# Side-chain swaps in a nanobody designed against a bacterial Bro-N domain-containing protein

Target, a Bro-N domain-containing protein (possibly one domain of it): MDTHLAVFEGKQIRKLMHHGEWWFSVTDICTVLTESPDGGAYWRKLKQRLLEEGSQVVTFCHGLKLEASDGKKYETDCANTEGVFRIIQSIP

Starting nanobody (VHH): QVQLAESGGGLVQPGGSLRLSCSASGGFSGIKGVGWYRQAPGKQRELVASIILSRSGFTNYADSVKGRFTISRDNVEKRVYLEMNNLKPEDTAVYYCNALRSKKEYWGQGTQVTVSS

Predicted complex (target, then binder):
């Protein structure tokens, strides 16, 4: 399974093909939208808030291994098309 | 409170085209994205296209419609469109516009698209 890149808001985010559909890195999306150097920390806080509110948005997320800048693969929360749509609308 | 309204549905022959339109009462201020869903008889509602209402306008599509459907935004008319080309019988469904504002989800009433000879 190869990590690919997509353009999101003029910046690159990671994606991979999984079970016949594209899945996108949620932490990369958070980094781009919040311009945070730590999109993972932002996502962790948002994910916790969504779970506490009883949101179903997290059900569209799946941990998939994506290549990081160090060349190693790490399990990263990813979302399919609907998951991306829902997560983006949850960011202030 | 937002009221979403769809228009542009109808009866069309296979291979034909339709353009659906979605409007929001008061425009799309405070709405970060719009999705078009469809629901065919006996099937679950599915997202077919989405657009993020940002400067870049990130779009995404279900594989079943990629290359045939185009979602777009018109800032002057304050509408979101779904251009559907090369329509097939399996595209027959009620199409719904969806958006969130202030953490509340809104749906239009739906517009019927029927692709049949």
């Amino acid at each position: 399974m190869d990590t690919h890149l997509a353009v999101f808001e003029g910046k690159q985010i990671r994606k991979l093909m999984h079970h016949g559909e594209w899945w996108f890195s949620v932490t990369d999306i958070c980094t781009v939208l919040t311009e945070s150097p730590d999109g993972g920390a932002y996502w962790r806080k948002l994910k916790q808030r969504l779970l506490e509110e009883g949101s179903q948005v997290v059900t569209f997320c799946h941990g998939l291994k994506l290549e990081a800048s160090d060349g190693k693969k790490y399990e990263t929360d990813c979302a399919n098309t609907e998951g991306v749509f829902r997560i983006i609308q949850s960011i202030p | 409170q937002v009221q979403l309204a769809e228009s542009g549905g109808g009866l069309v022959q296979p291979g034909g085209s339709l353009r659906l339109s979605c409007s929001a009462s008061g425009g799309f201020s405070g709405i970060k994205g719009v999705g078009w869903y469809r629901q065919a008889p006996g099937k679950q509602r599915e997202l077919v296209a989405s657009i993020i209402l940002s400067r870049s306008g990130f779009t995404n599509y279900a594989d079943s419609v990629k290359g045939r459907f185009t979602i777009s935004r018109d800032n002057v008319e304050k509408r979101v469109y779904l251009e559907m080309n090369n329509l097939k019988p399996e595209d027959t469904a009620v199409y719904y516009c969806n958006a969130l504002r202030s953490k509340k989800e809104y749906w239009g009433q739906g517009t019927q698209v029927t692709v049949s000879s």

The site centers on a target helix bearing Thr81, Glu82, Phe85, Arg86, Ile88 and Gln89, with target Phe8, Glu9 and Glu53 nearby. In the starting design, framework and CDR residues cover this helix, while CDR2 also reaches target Phe8 and Glu9 and CDR3 reaches target Glu53. Both chains are numbered sequentially, not by an antibody scheme.

All interfaces are computer models, and all effects on binding are predicted from them rather than measured. Each mutant is made from and compared with the reference, the best design up to that point.

## 1. K32Y/V34T/S54P/F58I

This mutant, spanning CDR1 and CDR2, is strongly disfavored by the calculation and cannot be placed reliably on the target. In the reference, binder Lys32 lies against target Gln89 and hydrogen-bonds to the target Ile91 backbone, while binder Val34 grazes target Phe85. Binder Ser54 hydrogen-bonds to target Glu9, and binder Phe58 rests on target Phe8. Proline lacks serine's hydroxyl, but no individual swap can be blamed.

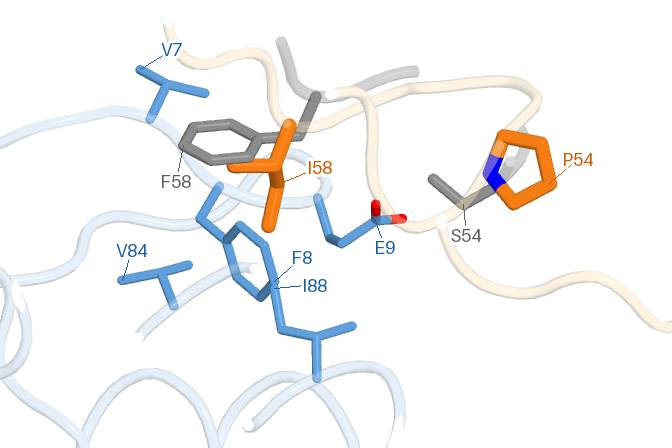
F58I and S54P overlaid on the reference pose, with old side chains gray, new ones orange, and target residues including Phe8, Glu9 and Ile88 blue. In every panel, a dashed line is a polar contact in that particular model; the description keeps to bonds found in a majority of the models.

## 2. E105V

E105V, in CDR3, is expected to reduce affinity sharply. Binder Glu105 forms a salt bridge with target Arg86, which a short, nonpolar valine cannot reproduce. No dependable binding mode emerges, suggesting that this charge pair helps anchor CDR3 to the helix.

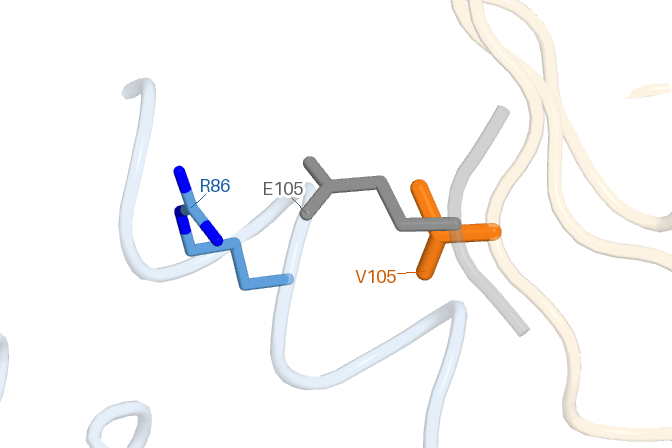
E105V beside target Arg86.

## 3. G35R

The calculation strongly disfavors the CDR1 swap G35R. Binder Gly35 sits just within reach of target Phe85, and probably leaves no room there for a long, charged side chain. The mutant's placement is too uncertain to confirm a clash.

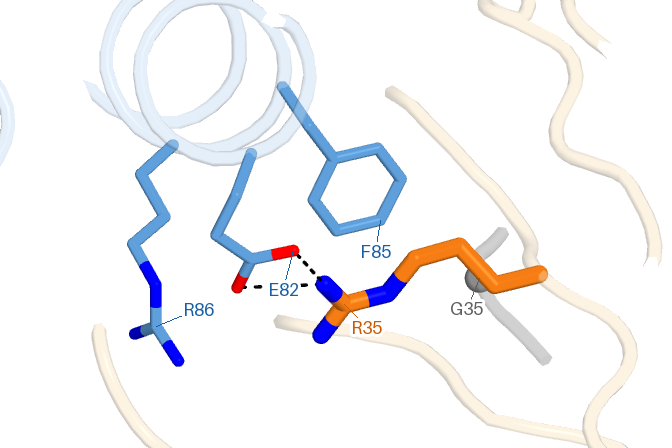
G35R with target Glu82, Phe85 and Arg86.

## 4. F58D

F58D, in CDR2, is favored by the calculation and enters the reference. Binder Phe58 rests on target Phe8, whereas the aspartate lies against target Glu9 and hydrogen-bonds to its backbone. That bond may outweigh the cost of bringing two negative charges together.

The wider interface also adjusts. Binder Ile52 picks up target Phe8, and binder Asn98 gains a hydrogen bond to target Gln89. Meanwhile, binder Lys32 loses its bond to the target Ile91 backbone, and binder Leu47 loses its packing against target Thr81.

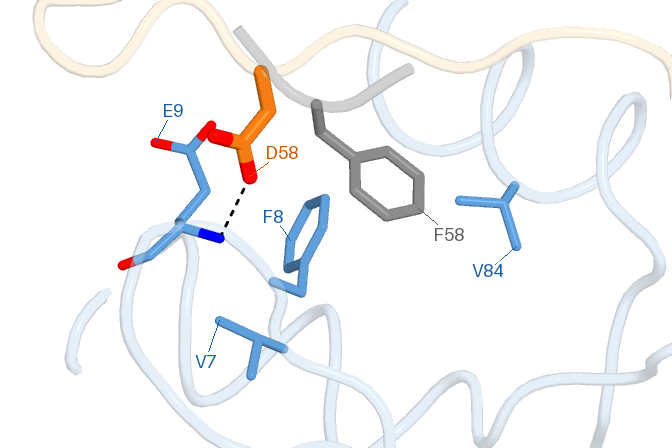
F58D with target Val7, Phe8, Glu9 and Val84.

## 5. S50R

A large reduction in affinity is expected from S50R, in CDR2. Binder Ser50 fits against the ring of target Phe85, at the heart of the site. With arginine there is no credible model of the complex, plausibly because so much bulk and charge cannot be buried beside that ring.

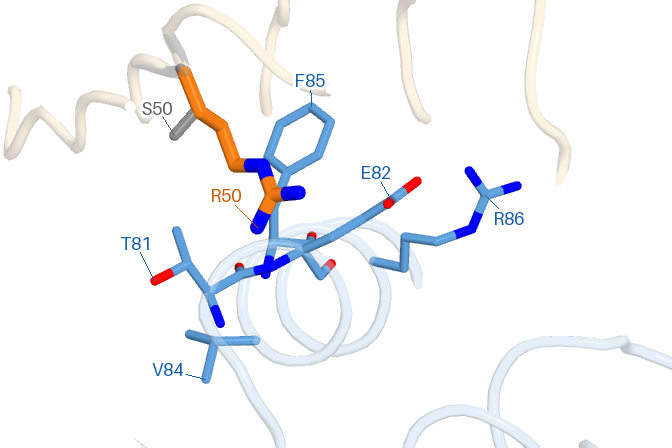
S50R overlaid on the reference pose near target Thr81, Glu82 and Phe85.

## 6. S50I

S50I is disfavored by the calculation. The isoleucine keeps serine's contact with target Phe85 and adds target Thr81, and the backbone of binder Leu100 gains a hydrogen bond to target Gln89. However, binder Leu47 comes away from target Phe85, binder Ile52 from target Phe8, and binder Asn98 no longer bonds to target Gln89. A larger residue here seems to gain contact at its neighbors' expense.

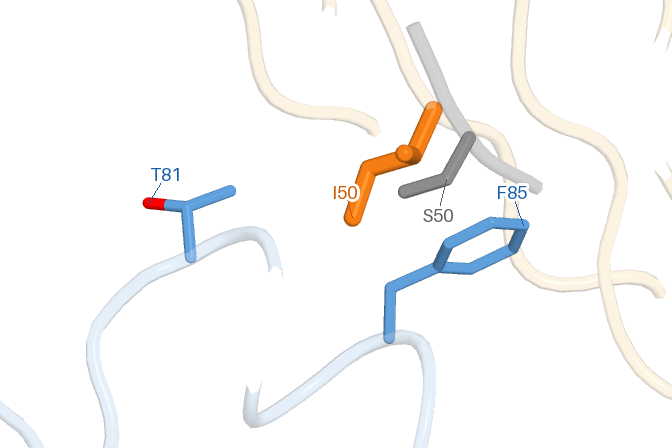
S50I with target Thr81 and Phe85.

## 7. D58Y

Returning an aromatic ring to CDR2 with D58Y is expected to reduce affinity. The tyrosine settles on target Phe8 and gives up aspartate's bond to the target Glu9 backbone. The other changes seen in mutant 4 reverse too: binder Lys32 and Leu47 recover their earlier contacts, while binder Ile52 and Asn98 lose their new ones. Tyrosine thus behaves like phenylalanine, which suggests that engaging the target backbone is worth more here than aromatic packing.

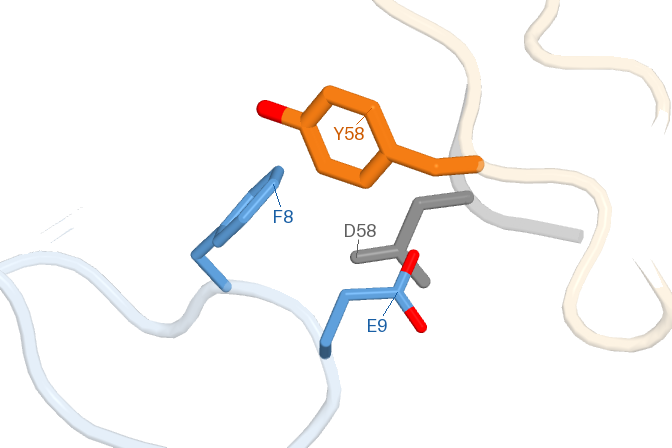
D58Y beside target Phe8 and Glu9.

## 8. A99P

A99P, in CDR3, is heavily disfavored by the calculation. Binder Ala99 only brushes target Gln89, so direct contact does not explain why the mutant finds no reliable pose. Proline restricts the backbone and removes an amide hydrogen, which may distort the base of the loop.

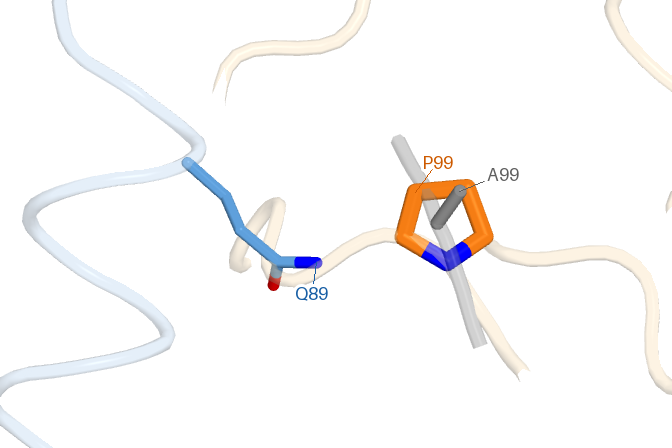
A99P overlaid on the reference pose near target Gln89.

## 9. K32P/G33L/S50D/L100Y

Together, these swaps across all three CDRs are expected to reduce affinity greatly. In the reference, binder Lys32 skims the target's C-terminal end, and binder Gly33 skims target Phe85 and Gln89. Binder Ser50 and Leu100 sit against target Phe85 and Gln89, respectively. Added bulk, a charge beside the aromatic ring and a stiffer CDR1 could each contribute, but there is no trustworthy pose and the effects cannot be separated.

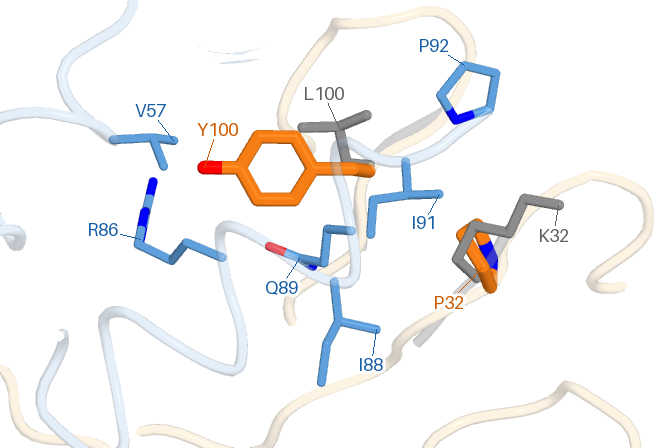
K32P and L100Y overlaid on the reference pose, with target Arg86, Ile88, Gln89 and Ile91.

## 10. G33S

The small CDR1 swap G33S is strongly disfavored by the calculation. Serine packs against target Phe85, which glycine hardly reaches. Binder Tyr37 also gains target Phe85, binder Leu47 regains target Thr81, and binder Lys32 again bonds to the target Ile91 backbone. The salt bridge from binder Lys103 to target Glu53 is lost. That loss, or a hydroxyl placed against a nonpolar surface, may be costly, although the contacts do not readily explain so large a drop.

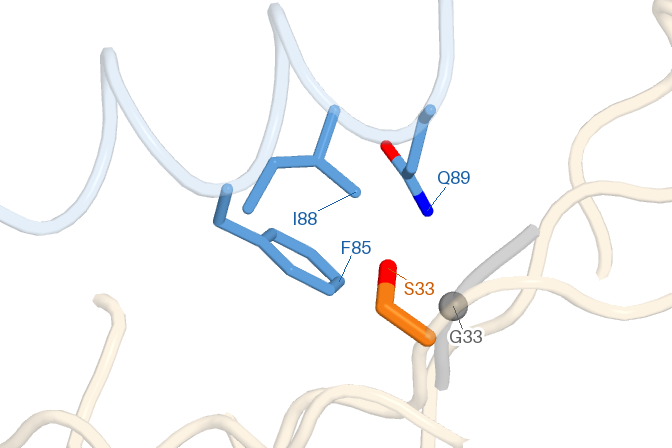
G33S with target Phe85, Ile88 and Gln89.

## 11. G33D/G35R/S56T/D58A

The calculation strongly disfavors this set of CDR1 and CDR2 swaps, and the complex is left poorly defined. Charged residues replace the binder glycines bordering target Phe85. Threonine replaces binder Ser56, a hydrogen-bond partner of target Glu9, and alanine removes the carboxylate of binder Asp58 beside that same glutamate. G35R is severely disfavored alone and may be sufficient explanation, so little can be learned about the other swaps.

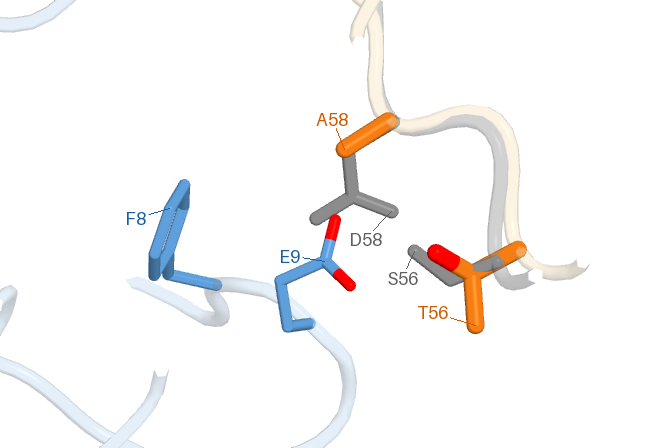
D58A and S56T overlaid on the reference pose near target Phe8 and Glu9.

## 12. L100G

Affinity is expected to fall with L100G, in CDR3. Binder Leu100 leans on target Gln89. Without that side chain, the nanobody adopts a different pose, in which the glycine backbone hydrogen-bonds to target Gln56. A side chain here probably helps hold the binder in register, through packing or by limiting loop flexibility.

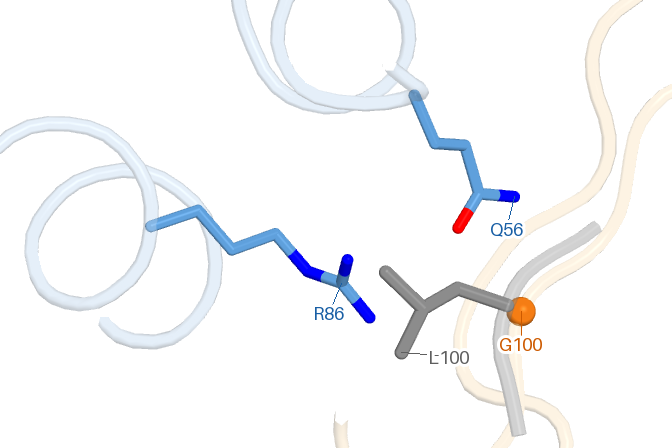
L100G with target Gln56 and Arg86, the reference binder overlaid on the mutant's pose.

## 13. K32R

K32R, in CDR1, is expected to enhance affinity and joins F58D in the reference. Before the swap, binder Lys32 makes only glancing contact with the target's C-terminal end. Arginine packs against target Ile88 and Ile91 and hydrogen-bonds to the backbone of target Ile91 and Pro92. Since the charge is unchanged, the gain likely comes from longer reach and a flat guanidinium group rich in hydrogen-bond donors.

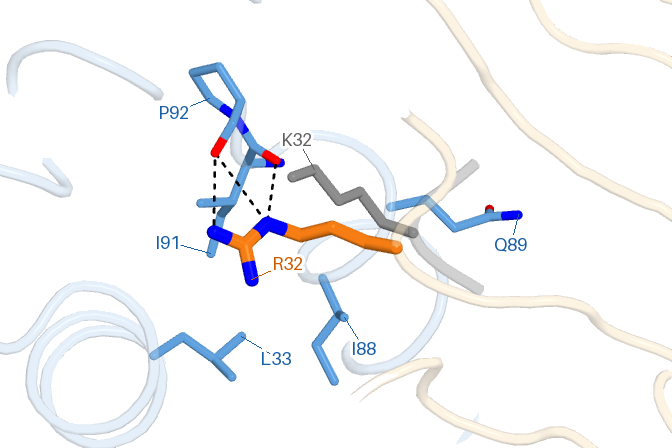
K32R with target Leu33, Ile88, Gln89, Ile91 and Pro92.

## 14. S50L/D58N/A99L/K103N

This CDR2 and CDR3 mutant is disfavored by the calculation. Binder Leu50 still meets target Phe85, and binder Leu99, like alanine, scarcely reaches target Gln89. Binder Asn58 relieves the like-charge pairing with target Glu9 and hydrogen-bonds to it, though no longer to its backbone. Binder Asn103 escapes the positive charge of target Arg49, but gives up lysine's packing there and its salt bridge to target Glu53.

Elsewhere, binder Ile52 gains target Phe85, and binder Tyr37 stops packing against target Glu82. The lost salt bridge and backbone bond are plausible costs, but neither is isolated.

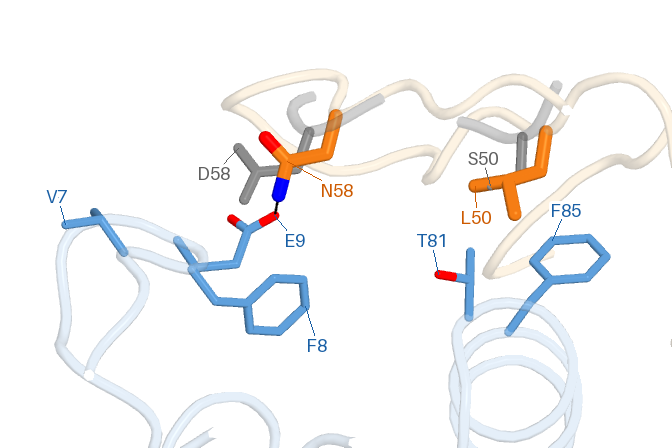
D58N and S50L with target Phe8, Glu9, Thr81 and Phe85.

## 15. R32V

R32V is expected to reduce affinity substantially. The valine contacts target Phe8 and Ile88 in a changed pose, and arginine's hydrogen bonds to the backbone of target Ile91 and Pro92 disappear. Nonpolar contact alone appears unable to replace a long hydrogen-bond donor at this CDR1 position.

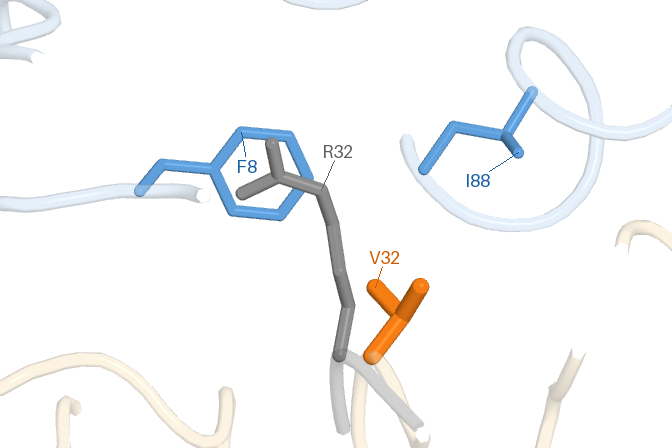
R32V with target Phe8 and Ile88, the reference binder overlaid on the mutant's pose.

## 16. L100V

The calculation favors L100V, which is carried forward. Valine rests on target Gln89 as leucine does, and binder Tyr37 loses its packing against target Glu82, so the contacts do not explain the gain. A compact, β-branched residue may steady CDR3 while preserving the packing that glycine cannot supply.

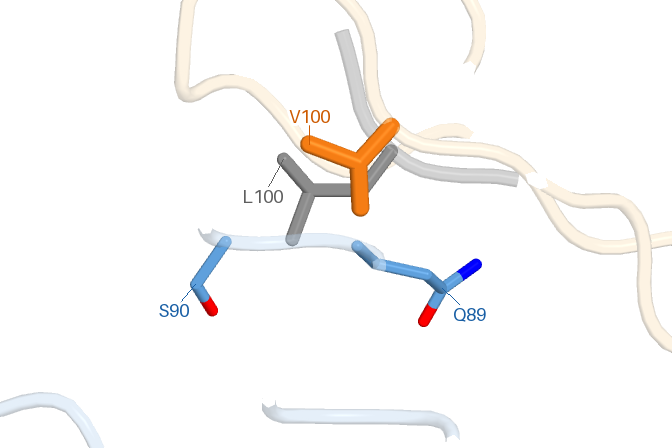
L100V beside target Gln89 and Ser90.

## 17. G33A/I52V/L53I/S102G

These swaps, spread over all three CDRs, are together expected to enhance affinity, and the mutant becomes the reference. Binder Ala33 turns glycine's marginal contact with target Phe85 into packing, and binder Val52 lies against target Phe8 and Glu9 instead of target Ile88. Binder positions 53 and 102 make no persistent contact before or after.

In the framework, binder Tyr37 gains packing against target Glu82 and Phe85, and binder Leu47 against target Thr81. Binder Lys103 stops packing against target Arg49 but keeps its salt bridge, unlike in G33S. A methyl group may suit target Phe85 better than serine's polar side chain, although the credit belongs to the set as a whole.

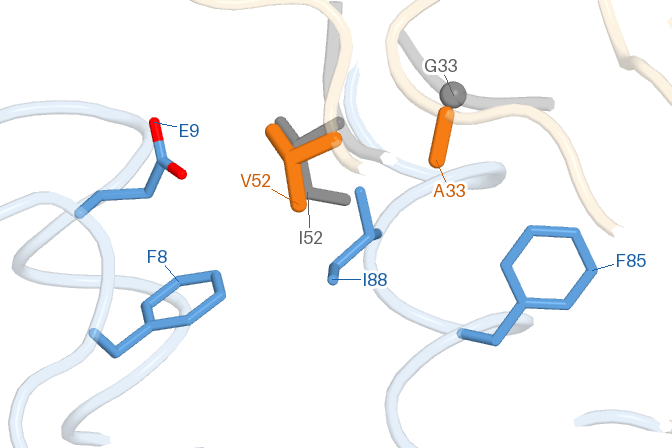
I52V and G33A with target Phe8, Glu9, Phe85 and Ile88.

## The best design

Mutant 17 is the best overall. It carries K32R/G33A/I52V/L53I/F58D/L100V/S102G, is strongly favored over the starting design, and has a confidently predicted interface.

Final sequence: QVQLAESGGGLVQPGGSLRLSCSASGGFSGIRAVGWYRQAPGKQRELVASIVISRSGDTNYADSVKGRFTISRDNVEKRVYLEMNNLKPEDTAVYYCNAVRGKKEYWGQGTQVTVSS

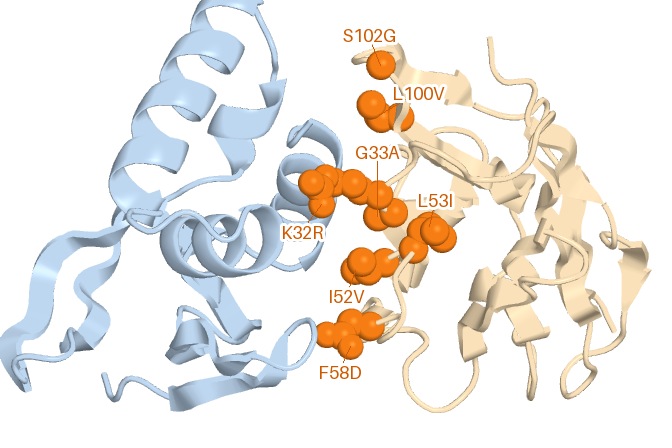
The whole final complex, with the target pale blue, the binder pale orange, and side chains that differ from the start as orange spheres.

## What this target wants from a binder

At the center, the predictions favor small binder residues around target Phe85: Ala33, Gly35 and Ser50, flanked by the larger framework residues Tyr37 and Leu47. Binder Tyr37 also hydrogen-bonds to target Glu82 and Arg86. Target Gln89 is served by a hydrogen bond from binder Asn98 and compact nonpolar packing from binder Val100.

Around the edges, they favor polar anchors. Binder Arg32 reaches the backbone of target Ile91 and Pro92. Binder Asp58, preferred over an aromatic residue, engages the backbone of target Glu9, with binder Val52, Ser54 and Ser56 alongside. Binder Glu105 and Lys103 supply opposite charges for target Arg86 and Glu53, although only Glu105 is tested alone.

On the binder, the predictions argue against arginine at 35 or 50, isoleucine at 50, serine at 33, valine at 32 or 105, proline at 99 and glycine at 100. Extra packing against target Phe85 is not enough in itself: the calculation favors the design that adds it while keeping the surrounding polar anchors in place.